Designing a minibinder for a DUF4399 domain-containing protein

The target is a DUF4399 domain-containing protein.

Target sequence: MLMRYRMSLVLWLALLVAACGSGDEAAVTSHAHAAGEPTHAHSMSEMVEAVGPDLPSVVLTVTADPVSGFNVYARCTNLTWAPDKAGLDHVDGEGHGHLYVDGEKVARIYGEWYHLTGLAPGTHEVKVSLNANTHAAYAVDGVEVADSVTIEVG

Starting binder: MELTEEDREAARRFIKEGAEVLFEAIEKAREGGEPSSELIELQQAFYDNFPIDEEKDLDETARRLRYDPRYREVYDEFIRLARELIR

Predicted starting complex, target first:
Amino acid sequence: MLMRYRMSLVLWLALLVAACGSGDEAAVTSHAHAAGEPTHAHSMSEMVEAVGPDLPSVVLTVTADPVSGFNVYARCTNLTWAPDKAGLDHVDGEGHGHLYVDGEKVARIYGEWYHLTGLAPGTHEVKVSLNANTHAAYAVDGVEVADSVTIEVG
Amino acid sequence: MELTEEDREAARRFIKEGAEVLFEAIEKAREGGEPSSELIELQQAFYDNFPIDEEKDLDETARRLRYDPRYREVYDEFIRLARELIR
Repeated sequence: MLMRYRMSLVLWLALLVAACGSGDEAAVTSHAHAAGEPTHAHSMSEMVEAVGPDLPSVVLTVTADPVSGFNVYARCTNLTWAPDKAGLDHVDGEGHGHLYVDGEKVARIYGEWYHLTGLAPGTHEVKVSLNANTHAAYAVDGVEVADSVTIEVG
Repeated sequence: MELTEEDREAARRFIKEGAEVLFEAIEKAREGGEPSSELIELQQAFYDNFPIDEEKDLDETARRLRYDPRYREVYDEFIRLARELIR
């Protein structure tokens, strides 16, 4: 039942993703050997101040999935999910989320739910930030709009 | 193979439509409890297969949707699966 559907879906999607070759596990350093220059810090620090009477916020909960992994719920207020506008001009209140585990970005998310797998045993910090169409993080009074929780993986 | 602005706009429209179907499926699942991880993963995989985050991603997605029948079949399957989960 669940296992058959899950295996069929995963196999189908894994073949398509592998064929596209857009995985980010390839830590090849041939072009990055001279990359002592700090582009990563600049990207991580870009923020845009939220405007309007209805300011965005997020509350994060992370729960173990009954079958495997963890379900991340990023309950957002005053954010309009705009997956079709990612990378386009800023429209106040539109955007998406960025998911981090232990400070590393693992995904862009275009809805309140994410199924998180592949964590090593131990303590992990899970964080979601709300981001504008331009990928800049929303801020309220200079403070990033984000939430984080700590989870224990067995 | 020349992309037009119409091709790019069509790709955005397909992604918006697909995203809306997946949002509806997740919202319907929430009426009965929490969405299953399978449904959540379907949404994740949709954006992995049809990236539009940057101009190059949109162009690649638009080319595939316009000129690759197998890629359009994949899109249709995502929509079909999401709609089945709404029922």

All structures and outcomes here are computed by a structure prediction model rather than measured, so real binding may differ.

1. What does F23Y do in the binder's first helix? Computed binding goes up. Phe23 rests against the target's Trp81, Tyr110 and Gly111. Tyrosine gives up Gly111 but keeps the aromatic neighbors and adds a hydrogen bond to the backbone of Tyr110. That bond plausibly explains the gain, since the ring is preserved and its new hydroxyl finds a partner. F23Y enters the working design.

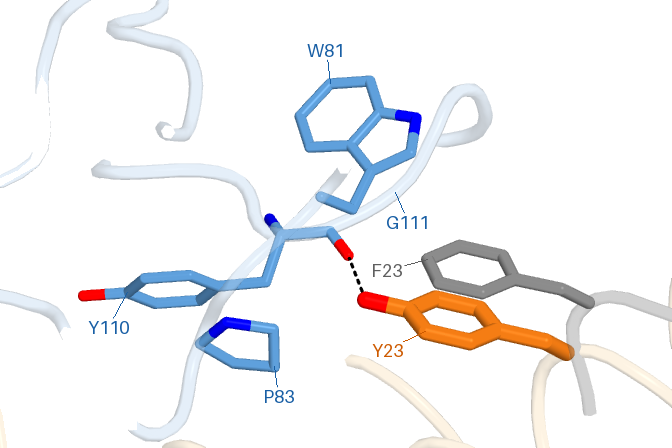
F23Y, with the old side chain in gray, the new one in orange, and target residues Trp81, Pro83, Tyr110 and Gly111 in blue. Each close-up shows one of several predicted models, with close polar atoms joined by dashes; the description keeps to bonds found in a majority of the models.

2. How does Q44H fare in the second helix? It comes out far behind in the prediction. Gln44 lies against the target's strand residues Tyr114 and His115 and hydrogen-bonds to the backbone of His115. The new histidine keeps Tyr114 but bonds to the backbone of target Tyr110 instead, and the binder shifts. A rigid ring probably cannot reproduce the reach of glutamine's amide, so Gln44 stays.

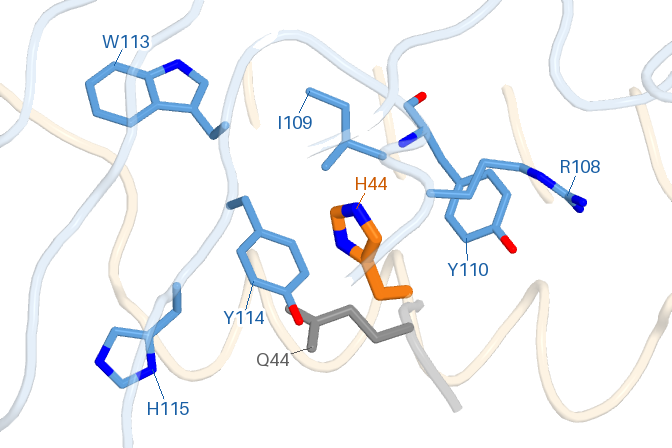
Q44H among target residues including Tyr110, Tyr114 and His115.

3. What happens with I40M, a turn earlier on that helix? Computed binding drops sharply. Methionine touches the same target residues as isoleucine: Asn71, Trp113, Tyr114 and His115. However, the binder moves, and its Arg12 and Gln44 lose their hydrogen bonds to the target backbone. The longer, unbranched side chain may seat the helix differently, at a cost to its neighbors.

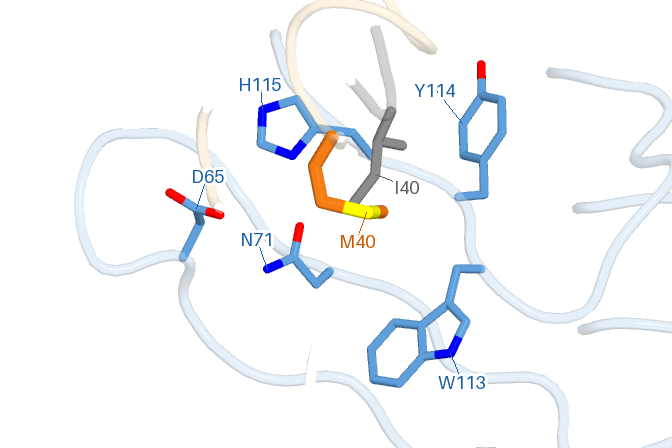
I40M with target residues Asn71, Trp113, Tyr114 and His115.

4. Where does Q44N leave the design? Behind in the prediction. Asparagine preserves glutamine's contacts with target Tyr114 and His115, including the backbone hydrogen bond. Yet the binder shifts, and its Ser37 leaves target His115. Keeping the amide costs less than switching to histidine, but the shorter side chain may make its bond only by pulling the helix out of position.

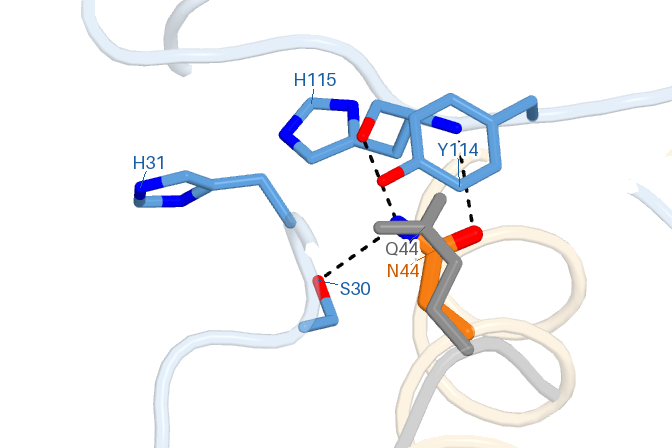
Q44N beside target residues Ser30, His31, Tyr114 and His115.

5. What comes of A19F, which adds a ring to the first helix? Computed binding is about unchanged. Ala19 only grazes target Pro83, whereas phenylalanine reaches Trp81, Pro83 and Tyr110. Meanwhile the binder's Tyr23 loses its contact and hydrogen bond with target Tyr110. The two binder rings seem to compete for one patch, and the working design keeps alanine.

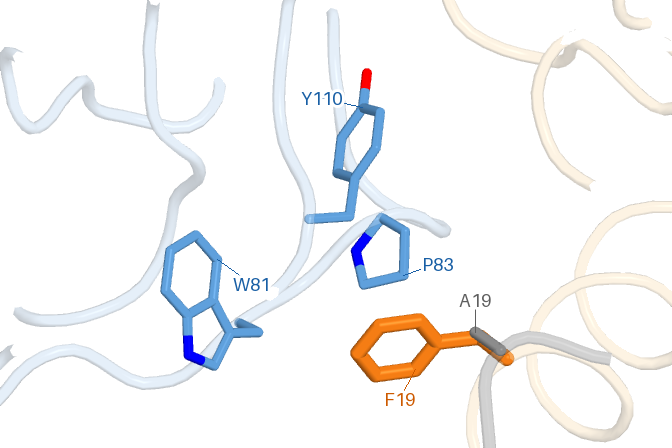
A19F with target residues Trp81, Pro83 and Tyr110.

6. How does the second helix take E41P? The design falls far behind in the prediction. Glu41 sits against target His115, and with proline there the binder cannot be placed reliably. Proline lacks the backbone NH needed for helical hydrogen bonding, so it likely distorts the helix that carries Ile40 and Gln44.

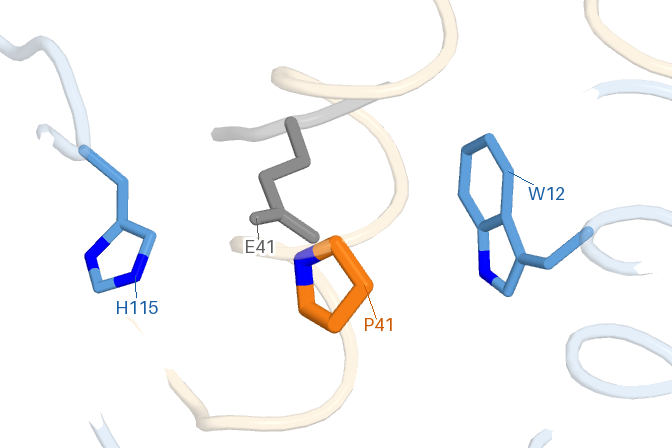
E41P with target residues Trp12 and His115.

7. What is the effect of I26E in the first helix? Computed binding goes down steeply. Ile26 makes only glancing contact with target Trp113, and the glutamate version yields no trustworthy complex to inspect. One possibility is that a charge is poorly tolerated beside this aromatic surface, and another is that isoleucine supports the binder's own fold.

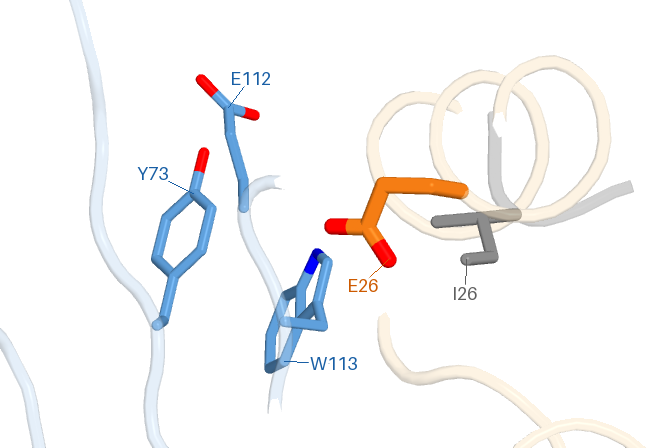
I26E laid onto the earlier design's pose, with target residues Tyr73, Glu112 and Trp113.

8. Does E54D, in the loop after the second helix, make a difference? It comes out about level in the prediction. Glu54 just brushes target Arg108, and the shorter aspartate has no lasting partner. Although the binder shifts, there is apparently little to lose here at this stage. Glu54 is retained.

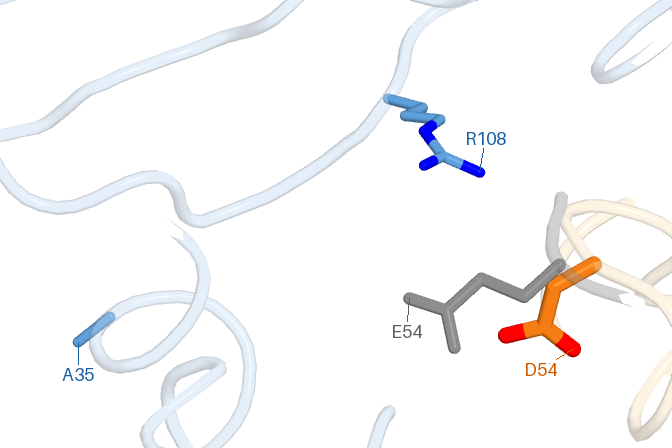
E54D with target residues Ala35 and Arg108.

9. What about R70H in the fourth helix? Computed binding falls a long way. Arg70 has no consistent contact with the target, yet with histidine the binder's placement becomes uncertain. The contacts do not explain this result.

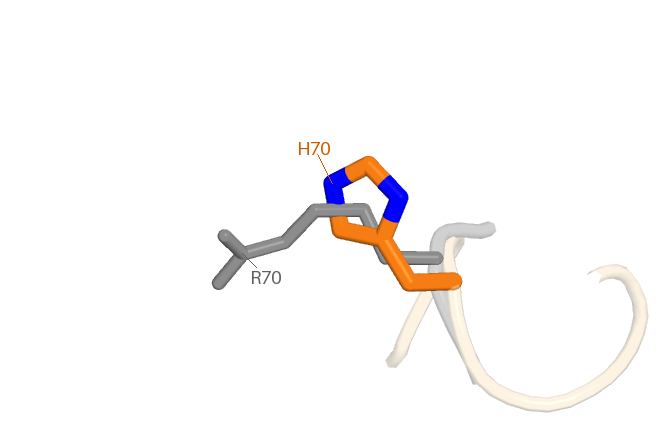
R70H laid onto the earlier design's pose, with no target residue near enough to draw.

10. How does L39S play out in the second helix? Computed binding stays roughly where it is. Neither leucine nor serine engages the target steadily. Elsewhere, the binder's Glu34 and Glu41 gain hydrogen bonds to target Thr63 and His115, while its Arg30 loses a hydrogen bond to target Tyr73 and a salt bridge to Glu112. These may cancel out, and the change is not carried forward.

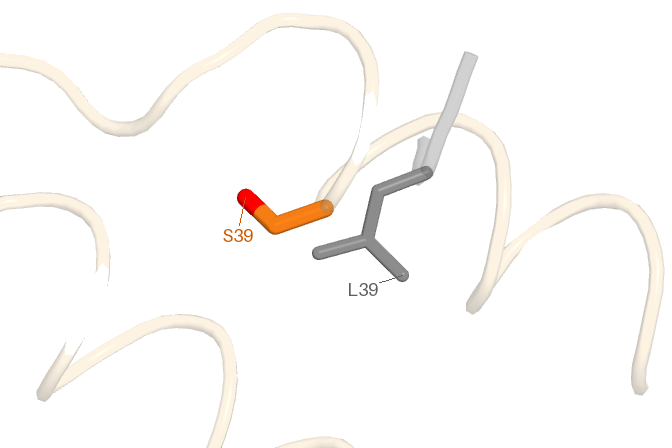
L39S, with no target residue within drawing range.

11. What follows from P35Y, in the loop between the first two helices? The prediction puts it far behind. Pro35 leans on target Trp113, while the tyrosine version has no dependable bound arrangement. Proline both restrains a loop and fits well against aromatic rings, and a bulkier residue with a freer backbone could upset either role.

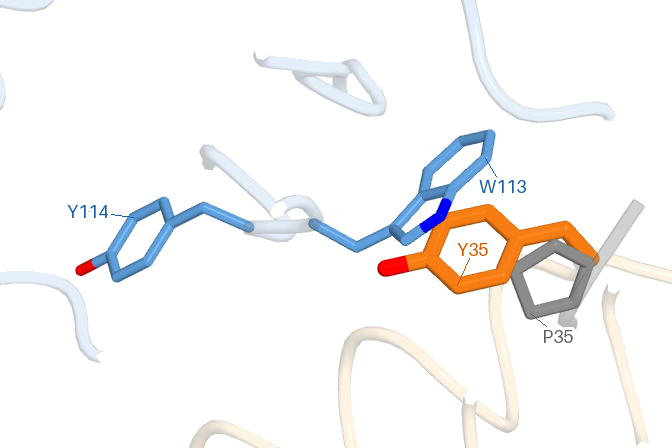
P35Y laid onto the earlier design's pose, with target residues Trp113 and Tyr114.

12. What does a smaller side chain, I40A, do at position 40? Computed binding goes down heavily. Ile40 spans target Asn71, Trp113, Tyr114 and His115, and with alanine the model cannot settle on a complex. Alanine probably leaves this space underfilled. Since methionine also does badly, the site appears to need isoleucine's shape as well as its hydrophobicity.

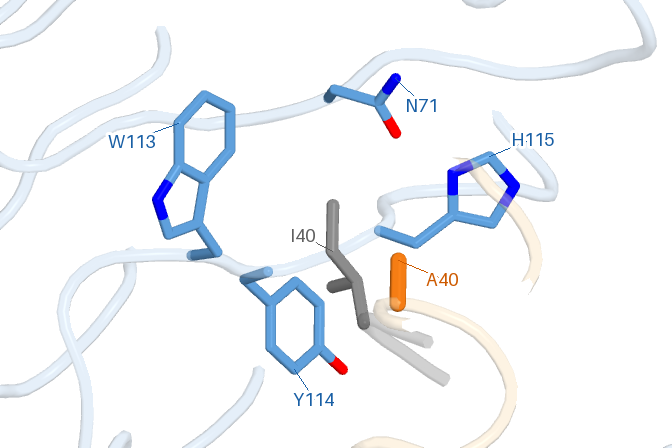
I40A laid onto the earlier design's pose, with target residues Asn71, Trp113, Tyr114 and His115.

13. How does N49Y, late in the second helix, compare? It comes out ahead in the prediction. Asn49 has no stable target partner in the working design, while tyrosine reaches the target's Leu13, Ala27 and Val28. Covering these nonpolar residues with a broad ring is a plausible source of the gain. The binder also shifts: its Ile15 meets target Pro83 and Asp84, and its Ile26 meets Trp113, though its Tyr23 lets go of Trp81 and Tyr110. N49Y joins F23Y in the working design.

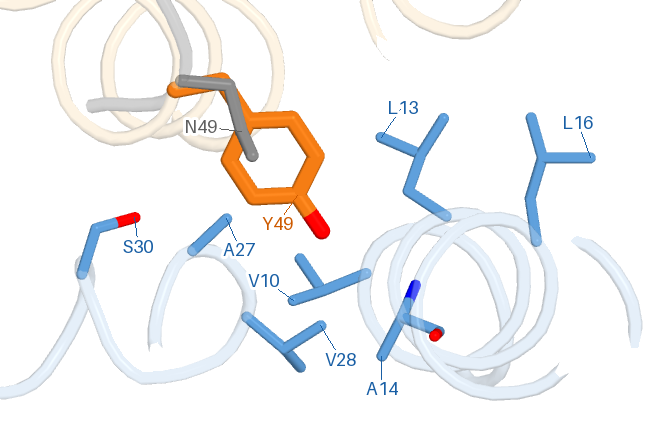
N49Y among target residues including Leu13, Ala27 and Val28.

14. What does E54M do in this new setting? Computed binding goes down. Glu54 now forms a salt bridge with target Arg108. Methionine instead lies against target Asp84, Lys85 and Leu88, with a backbone-to-backbone hydrogen bond to Ala86. The binder moves, and its Arg12 loses hold of target Ala86 and Leu88. The new contacts seem not to repay the lost charge pair and the disturbance to Arg12.

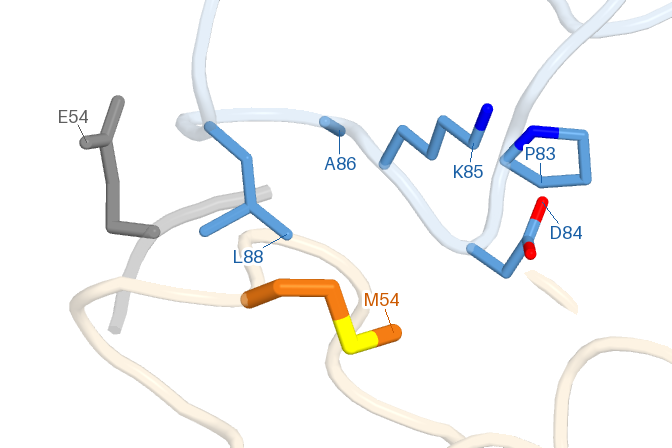
E54M with the old binder laid onto the new pose, near target residues Asp84, Lys85, Ala86 and Leu88.

15. And R12M, in the first helix? It lands far behind in the prediction. Arg12 hydrogen-bonds to the backbone of target Asp84 and Ala86 and lies along Asp84 and Leu88. Methionine makes no persistent contact, and the binder's Ile15 also comes away from target Pro83 and Asp84. This stretch of target backbone likely needs hydrogen bond donors, which methionine's side chain lacks.

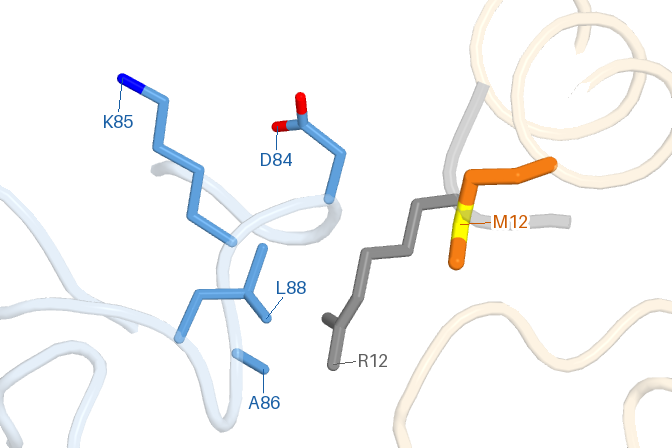
R12M with target residues Asp84, Lys85, Ala86 and Leu88.

16. What happens when K16R/E27R/E77Q/L81I are made together? Computed binding rises. In the first helix, Arg16 keeps lysine's contact with target Asp84 and adds a salt bridge. Glu27 sits near the like-charged target Glu112, and Arg27 removes that likely repulsion without finding a steady partner. In the fourth helix, Gln77 touches target Leu16, in place of glutamate's Trp12 and Leu13. Ile81 meets target Leu9, Trp12 and Leu13, in place of leucine's Tyr5 and Leu9. The binder's Tyr23 also recovers target Trp81 and Tyr110, hydrogen bond included, while its Tyr49 leaves Leu13. Better charge matching and helix packing may both contribute, but no single change can be credited. All four enter the working design.

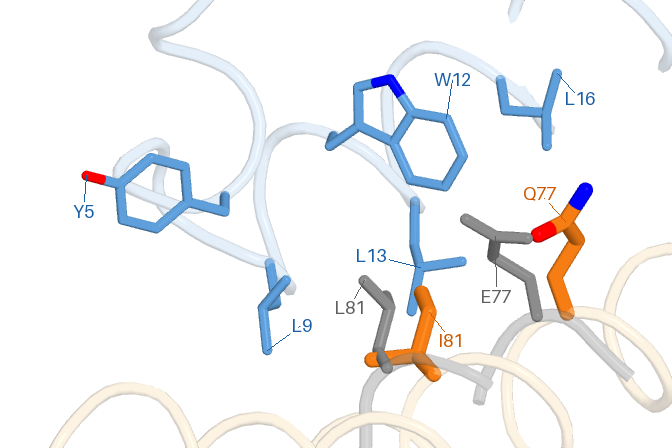
L81I and E77Q with target residues Tyr5, Leu9, Trp12, Leu13 and Leu16.

17. How does the loop after the second helix respond to D53F? Computed binding is much lower. Asp53 hydrogen-bonds to target Tyr110, touches Arg108 and bonds to it through its own backbone. Phenylalanine still touches both residues but makes neither bond. The binder shifts, and its Arg12 loses the bond to target Ala86. A small polar side chain seems to suit this spot better than a nonpolar ring, and Asp53 stays.

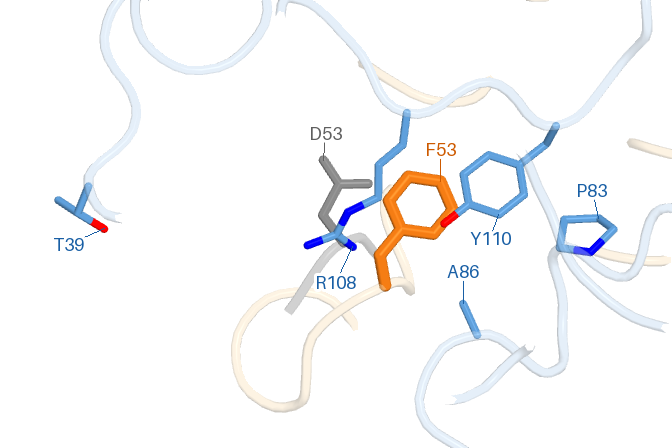
D53F among target residues including Ala86, Arg108 and Tyr110.

The best design overall is design 16, which carries K16R/F23Y/E27R/N49Y/E77Q/L81I. It comes out far ahead of the starting binder in the prediction, with a confidently modelled interface.

Final binder: MELTEEDREAARRFIREGAEVLYEAIRKAREGGEPSSELIELQQAFYDYFPIDEEKDLDETARRLRYDPRYREVYDQFIRIARELIR

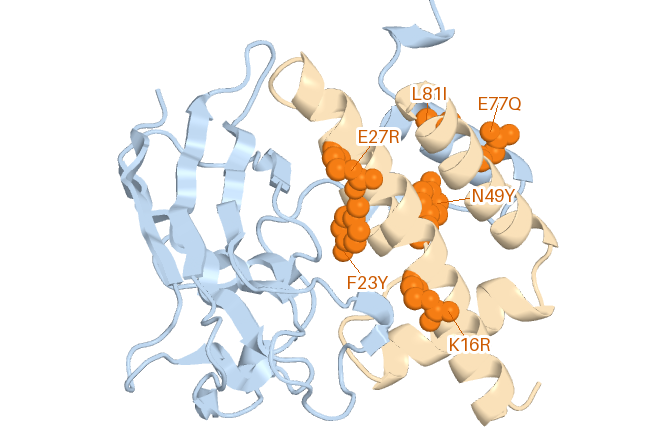
The whole final complex, with the target in pale blue, the binder in pale orange, and side chains that differ from the start as orange spheres.

So what does this target want from a binder? Along the target strand from Trp113 to His115, the predictions favor a close fit: branched, hydrophobic isoleucine at binder position 40, glutamine at 44 to reach the backbone, and proline at 35 against the tryptophan.

Around the target's Trp81 to Leu88, Arg108 and Tyr110, they favor side chains that combine contact with polar bonds. On the binder, that means arginine at 12, tyrosine at 23, aspartate at 53 and an acidic residue at 54.

The target's hydrophobic helix offers a further surface. The predictions favor tyrosine at binder position 49, which ends up against target Val17, and the binder's Val74, Gln77, Phe78 and Ile81 line that same helix. The binder's Arg16, Arg27, Gln77 and Ile81 are supported only as a group, though they suggest placing positive charge near target Asp84 and keeping negative charge away from Glu112.

The predictions argue against resizing binder positions 40 and 44, putting proline at 41 or glutamate at 26, and trading the polar side chains at 12, 53 or 54 for nonpolar ones. They also favor keeping Arg70, although it has no steady partner on the target.